Interviewer: The target is a bacterial reactive intermediate/imine deaminase: MPASKKVPAPKGPYSPWVKAAGFIYVSGQGPVNPETGEVFLGDIAGQTRMTLDNIEAVLEDAGAHLSDVIKTTVFLTDIKNFGAMNEVYAGRFGAIRPARTTVQAAALPLGIAVEIDAVAVDPKAGRKITRLGDE

The starting nanobody, numbered sequentially, is: EVQLVESGGGVVQPGGSLRLSCAASGFTFSKYIMYWYRQAAGIERELIARISDRGIASYVDSVKGRFTISRDNSENTMYLQMNSLRAEDTGLYYCAAEEAGSLRHPVVMYWGQGTLVTVSS

Predicted complex (target, then binder):
């Protein structure tokens, strides 16, 4: 199947997403323009926005949406960027509230400052998402 | 042995131009992403520009529109054309290299020794 032109091309021997056992695993995304391949090296808020846009595009290619995400991992090259990253993240995931890990990495590829991966439930699997406080 | 040797630094007035070069050896240049970093006194080294193995350039906001990164794979050389130079562009400019399309995670970065650019009136 041809890949969507809105999904960034992978930079190695991996898939943008894989479905198994009712889950969708999304490879780490970064602030790469999916049309041009240009890496956005601006501020952390802009990098986070593009990274999350790319995650959403990958999910949509896999037949899912951000509301299906249950786990994210956020990698930063500088943990001092947490606040600026988190403001953007909260605007996209605040109502969804996936489980999350955030860590500082020694380095990220391509000169980027933020990389995010995700795990989602495949909406066609018919499974319900439960989190603390749900009835 | 991997070597990156920068040249072209010097003293220039505000508004002036300089062209930096980075001569590379010890690896297949066309398979590497190339970078320029700069370090002002008392500040950590900062990324300013990158050019992919396919020639796609990216810039940080502070230099976008003023600086142009390029590469000549036949000469194993990367360049930085710096126009409209400002006092805050003063610093030590480093060439760096990262293998493109690699299964190698985490990142391995090779560094040059730097070339000094001073922008002063």

All structures and outcomes here are computed, not measured.

Does P106A make the nanobody bind better?

Designer: No, it is predicted to bind worse. Pro106, in the binder's CDR3, has no steady target contact, yet with alanine the complex cannot be placed reliably. The contacts don't explain this.

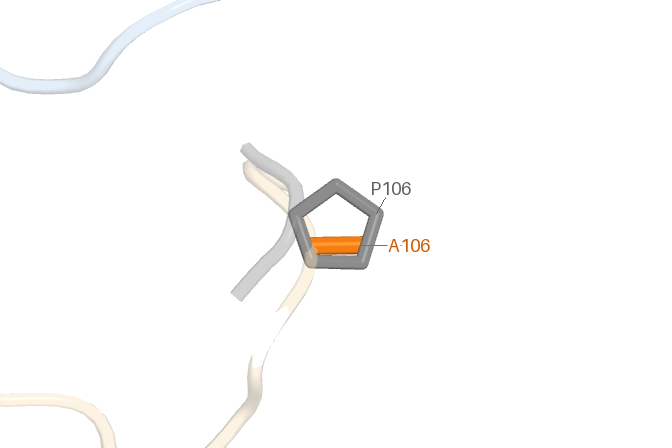
P106A, with the old side chain gray and the new one orange; target residues, otherwise blue, are too distant to be drawn. In every panel, a dashed line is a polar contact in that particular model; the text goes by what most predictions agree on, which may be fewer bonds.

Interviewer: Your verdict on R50L: tighter, looser or the same?

Designer: Tighter in the prediction, so it becomes the reference. In CDR2, Arg50 lies against target Val39, Leu41 and Leu110 and hydrogen-bonds to the Leu110 backbone. Leucine keeps only the packing against Leu110. This greasy patch probably suits a nonpolar side chain better than a partly buried charge.

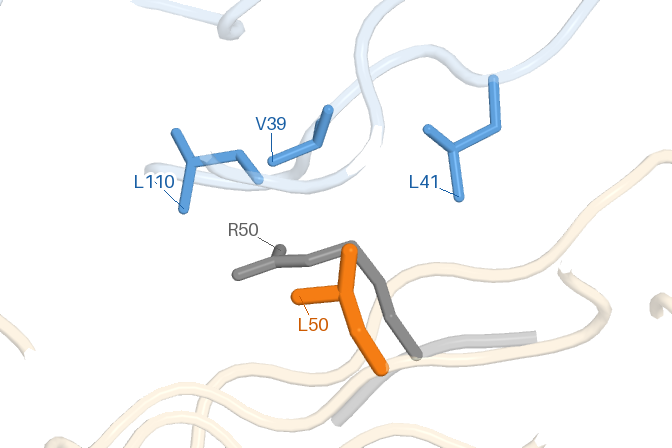
R50L beside target Val39, Leu41 and Leu110.

Interviewer: Is Y35W+L103D an upgrade over the reference?

Designer: No, a predicted downgrade. In CDR1, Trp35 reaches target Leu110 and Gly111 but loses tyrosine's hydrogen bond to the Leu110 backbone. In CDR3, Leu103 grazes target Tyr14, whereas aspartate grazes Pro13. Either swap could be responsible.

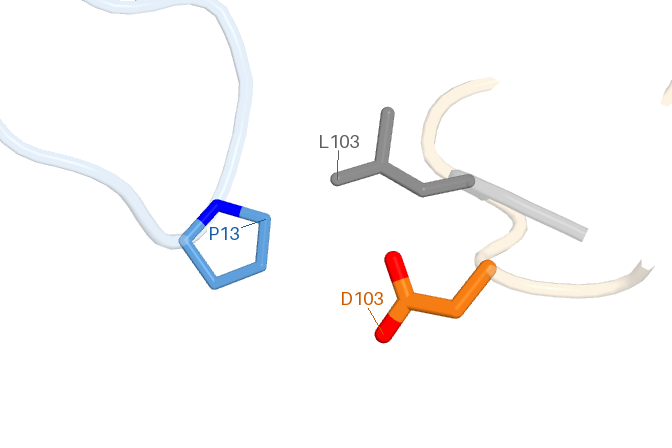
L103D near target Pro13, with the old binder laid onto the new pose.

Interviewer: Is S58R+Y59N likely to make the binder stickier?

Designer: No, it is predicted to be far less sticky. In CDR2, Ser58 nestles against target Val39 and hydrogen-bonds to its backbone, while Tyr59 brushes target Leu41. The variant has no dependable placement. Arginine may be too large for the serine's spot, though this round doesn't separate the swaps.

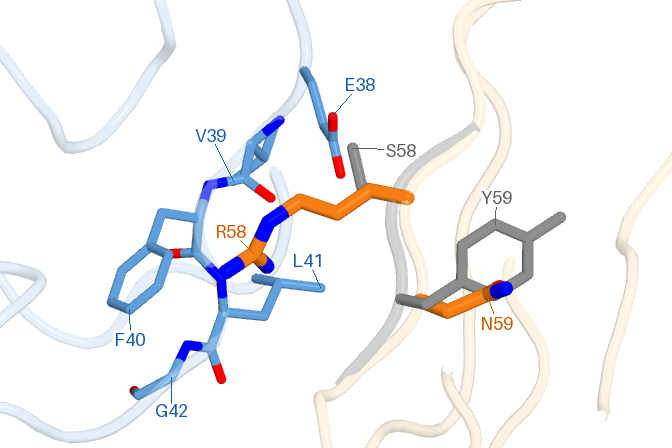
S58R+Y59N laid onto the earlier pose, beside target Glu38, Val39, Phe40, Leu41 and Gly42.

Interviewer: Does I56Y improve binding?

Designer: No, computed binding is far worse. Ile56 in CDR2 rests against target Gly37 and Glu38, and with tyrosine no convincing arrangement emerges. The ring may be too bulky to lie along that loop.

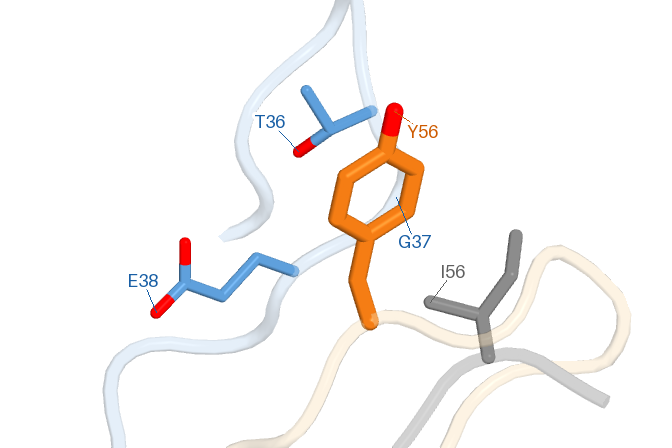
I56Y beside target Thr36, Gly37 and Glu38.

Interviewer: Tighter, looser or the same with Y35T+A57H?

Designer: Far looser, by prediction. The binder's Tyr35 packs against target Leu110 and bonds to its backbone, while Ala57 in CDR2 skims target Glu38. After the swaps, the binder's position is uncertain. Threonine may be too short, histidine too large, or both.

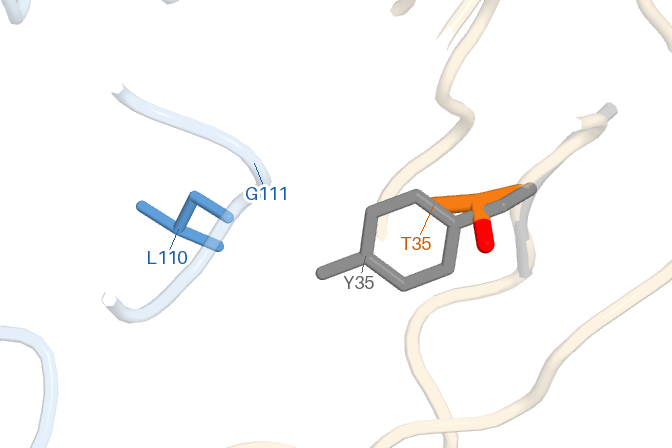
Y35T beside target Leu110 and Gly111.

Interviewer: Is R54E an upgrade?

Designer: Yes, a predicted upgrade, and it is carried forward. Arg54 in CDR2 has no lasting partner on the target, whereas glutamate forms a salt bridge with target Lys11. Reversing the charge plausibly turns repulsion into attraction. The binder's Leu103 also settles against target Pro13.

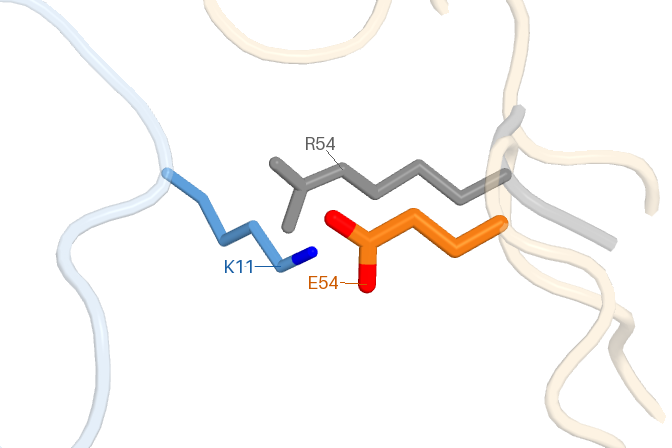
R54E beside target Lys11.

Interviewer: Is A57G+G101Y likely to make it stickier?

Designer: Yes, it is expected to be stickier, and both swaps join the reference. Binder position 57 only skims target Glu38 either way. In CDR3, Gly101 makes a backbone-to-backbone hydrogen bond with target Lys11, while tyrosine instead packs against Lys11 and Gly12. The added surface may help, but this round alone cannot assign credit.

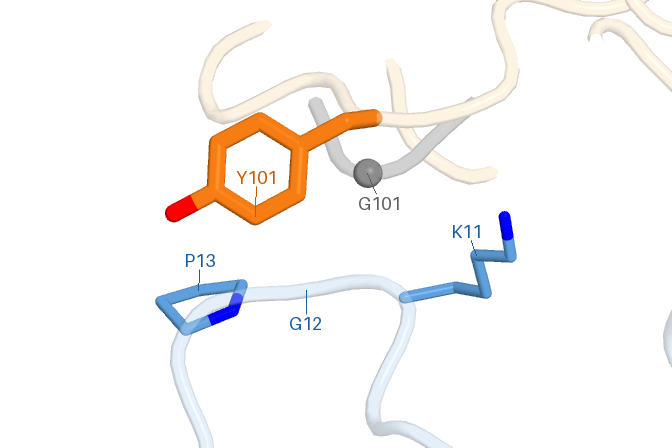
G101Y beside target Lys11, Gly12 and Pro13.

Interviewer: Does H105S+P106A make it bind better?

Designer: No, predicted binding stays about the same, so the reference stands. Neither CDR3 position holds a steady target contact before or after. The earlier penalty for P106A doesn't show in this setting, and the contacts don't say why.

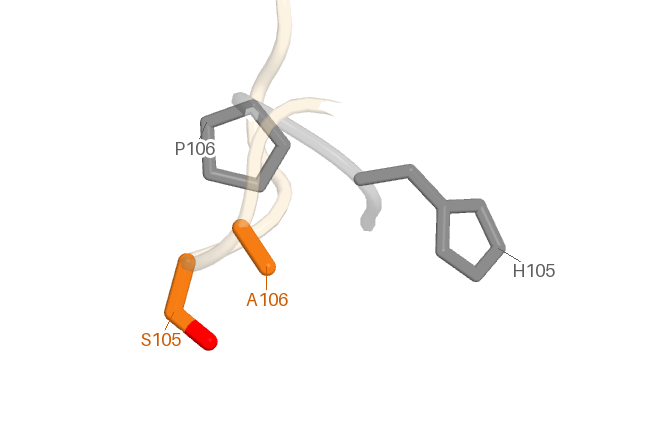
H105S+P106A, with the old binder laid onto the new pose and no target residue near enough to draw.

Interviewer: What is the verdict on S102K+L103G+P106A?

Designer: Tighter as modelled, and all three are kept. Unlike serine, the binder's Lys102 makes a backbone-to-backbone hydrogen bond with target Lys11. Gly103 gives up most of leucine's contact with target Pro13, and position 106 still has no steady partner. The swaps may together let CDR3 reposition its backbone.

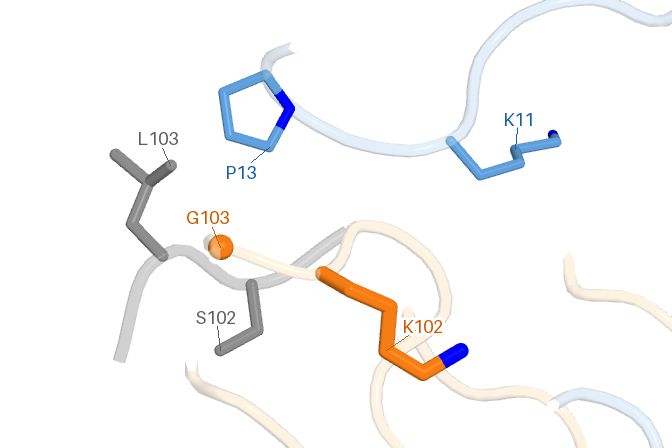
S102K+L103G beside target Lys11 and Pro13.

Interviewer: Is L50I+E98D an upgrade over that reference?

Designer: No, a computed downgrade. The binder's Ile50 meets target Leu110 as leucine does, while shortening Glu98 in CDR3 removes a faint contact with the same residue. Altered shape or shorter reach could be the cost.

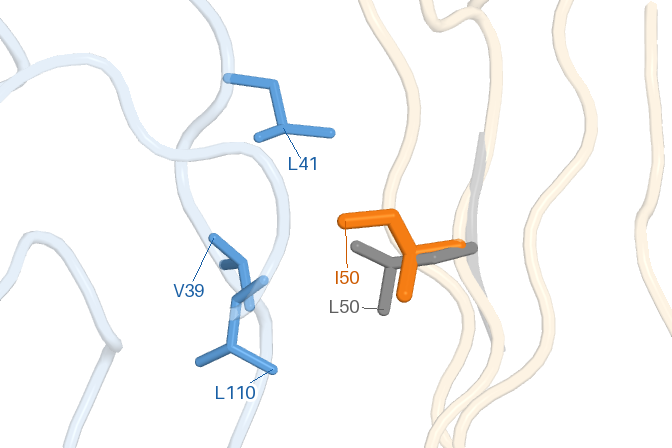
L50I beside target Val39, Leu41 and Leu110.

Interviewer: Would K102Q make the binder stickier?

Designer: No, predicted binding is about unchanged, and lysine stays. Glutamine retains the backbone hydrogen bond to target Lys11 and adds packing against that residue, with no evident benefit.

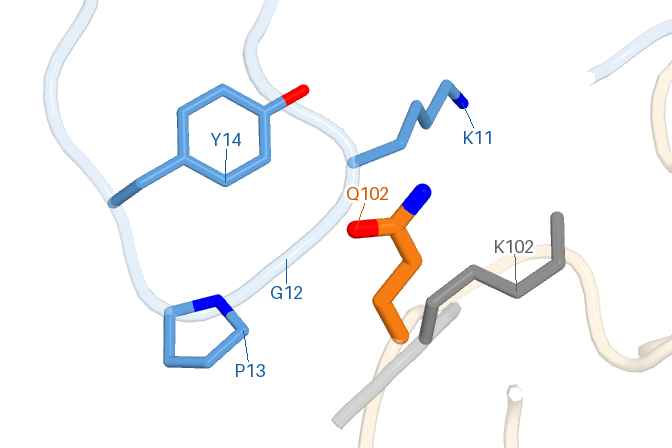
K102Q beside target Lys11, Gly12, Pro13 and Tyr14.

Interviewer: Does K102M improve binding?

Designer: No, modelled binding stays about the same. Methionine also preserves the bond to target Lys11. With charged, polar and nonpolar side chains faring alike, binder position 102 seems to work mainly through its backbone.

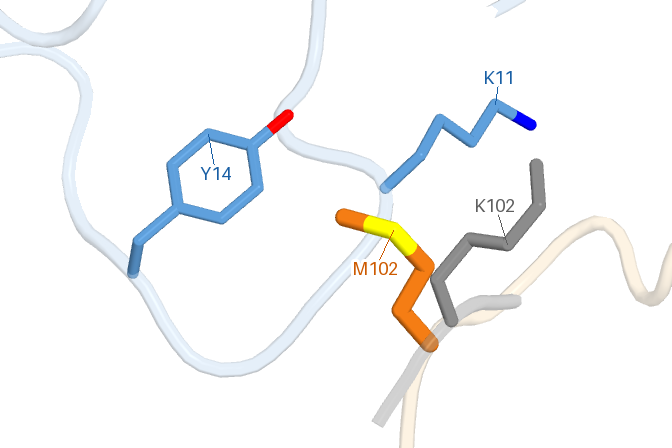
K102M beside target Lys11 and Tyr14.

Interviewer: Tighter, looser or the same for Y35M+G57N?

Designer: Far looser in the prediction. The binder's Met35 still meets target Leu110, and Asn57 still skims target Glu38. Binder Ile33 even gains packing against Leu110, while Glu98 reaches target Pro109 and bonds to the Leu110 backbone. These contacts don't explain the drop, which might reflect the lost ring at 35 or added bulk at 57.

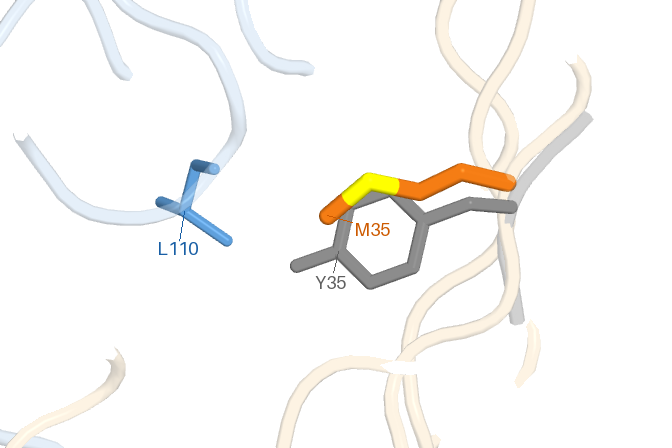
Y35M beside target Leu110.

Interviewer: Is L50R an upgrade at this stage?

Designer: No, a large predicted downgrade. Arginine regains target Val39, Leu41 and the hydrogen bond to the Leu110 backbone. Binder Ser58 picks up Leu41 as Val60 loses it, and Val107 reaches target Pro109. Leucine wins in both directions despite arginine's wider reach, suggesting that burying a charge here is costly.

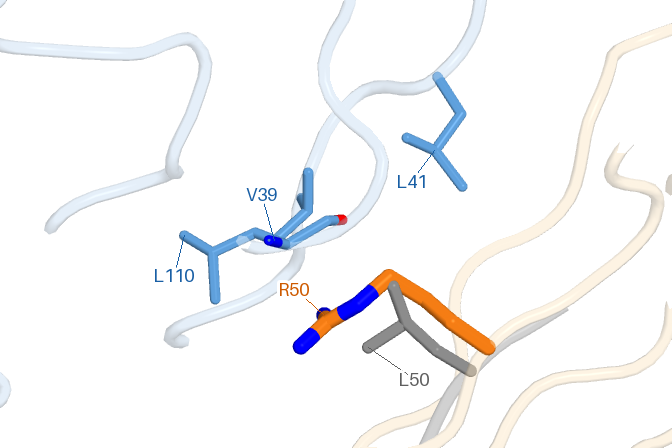
L50R beside target Val39, Leu41 and Leu110.

Interviewer: Is L50I alone likely to be stickier?

Designer: No, it is expected to be less sticky. Isoleucine keeps target Leu110 and adds Leu41, so lost contact isn't the explanation. It is about as greasy as leucine, but branching nearer the backbone may fit less comfortably.

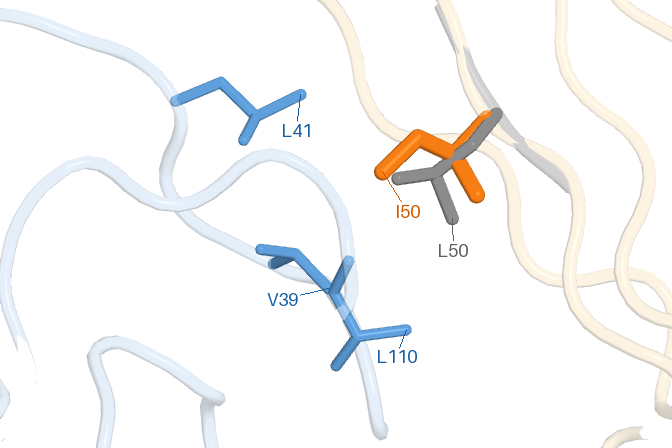
L50I alone, beside target Val39, Leu41 and Leu110.

Interviewer: Does Y59F make it bind better?

Designer: No, computed binding stays about level, and tyrosine remains. Either ring only brushes target Leu41, so the hydroxyl appears to matter little.

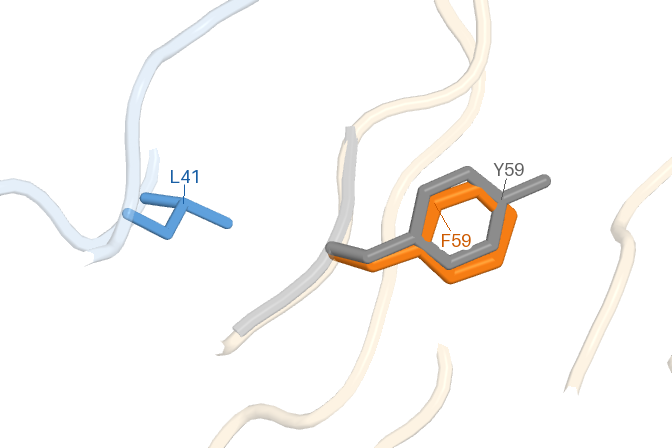
Y59F beside target Leu41.

Interviewer: Your verdict on Y101G?

Designer: Looser, by prediction. Glycine recovers its backbone bond to target Lys11, but the ring's packing against Lys11 and Gly12 disappears, as does binder Lys102's backbone bond. A new salt bridge from binder Arg104 to target Glu115 doesn't make up the difference. This round isolates Tyr101 as useful in the reference.

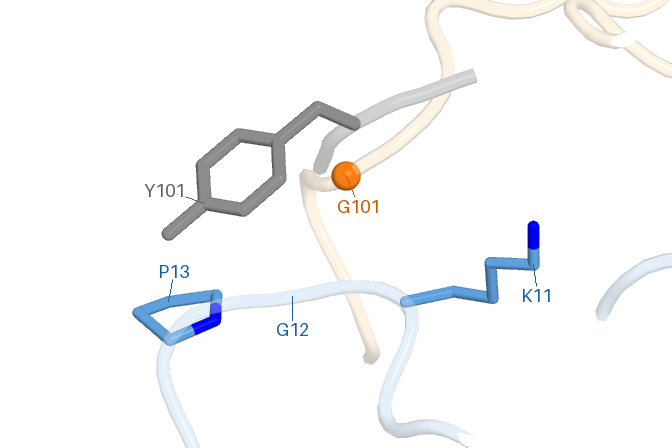
Y101G beside target Lys11, Gly12 and Pro13.

Interviewer: Which design comes out best overall?

Designer: The one carrying R50L+R54E+A57G+G101Y+S102K+L103G+P106A. It is predicted to bind far better than the start, with moderate confidence in its interface. Its sequence is: EVQLVESGGGVVQPGGSLRLSCAASGFTFSKYIMYWYRQAAGIERELIALISDEGIGSYVDSVKGRFTISRDNSENTMYLQMNSLRAEDTGLYYCAAEEAYKGRHAVVMYWGQGTLVTVSS

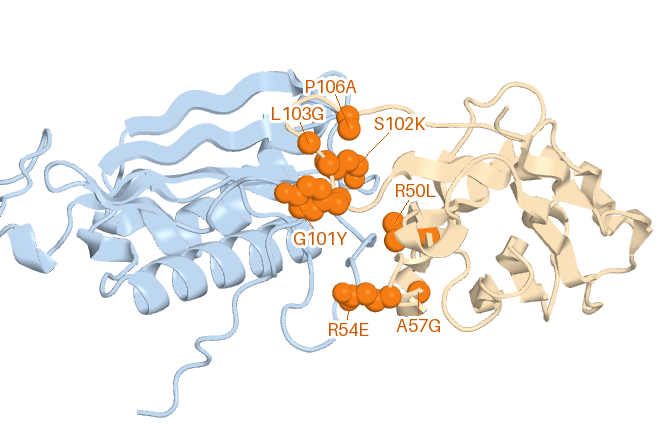
The whole final complex, with the target pale blue, the binder pale orange and side chains that differ from the start as orange spheres.

Interviewer: What does this target want from a binder?

Designer: The predictions favor nonpolar cover for the target's loops around Leu41 and Leu110. The binder's Tyr35 and Leu50 meet Leu110, while framework Leu47 and Val60 meet Leu41. Along target Gly37 to Val39, they favor keeping the aliphatic Ile56 and the small Ser58, which bonds to the Val39 backbone.

Around target Lys11, they favor acidic side chains at binder positions 53 and 54 for salt bridges, tyrosine at 101 for packing, and a backbone hydrogen bond from 102, where lysine, glutamine and methionine serve about equally.

They argue against arginine or isoleucine at binder position 50 and tyrosine at 56. Replacing Tyr35 or Ser58, or putting histidine or asparagine at 57, also looks risky, although that evidence comes only from paired swaps.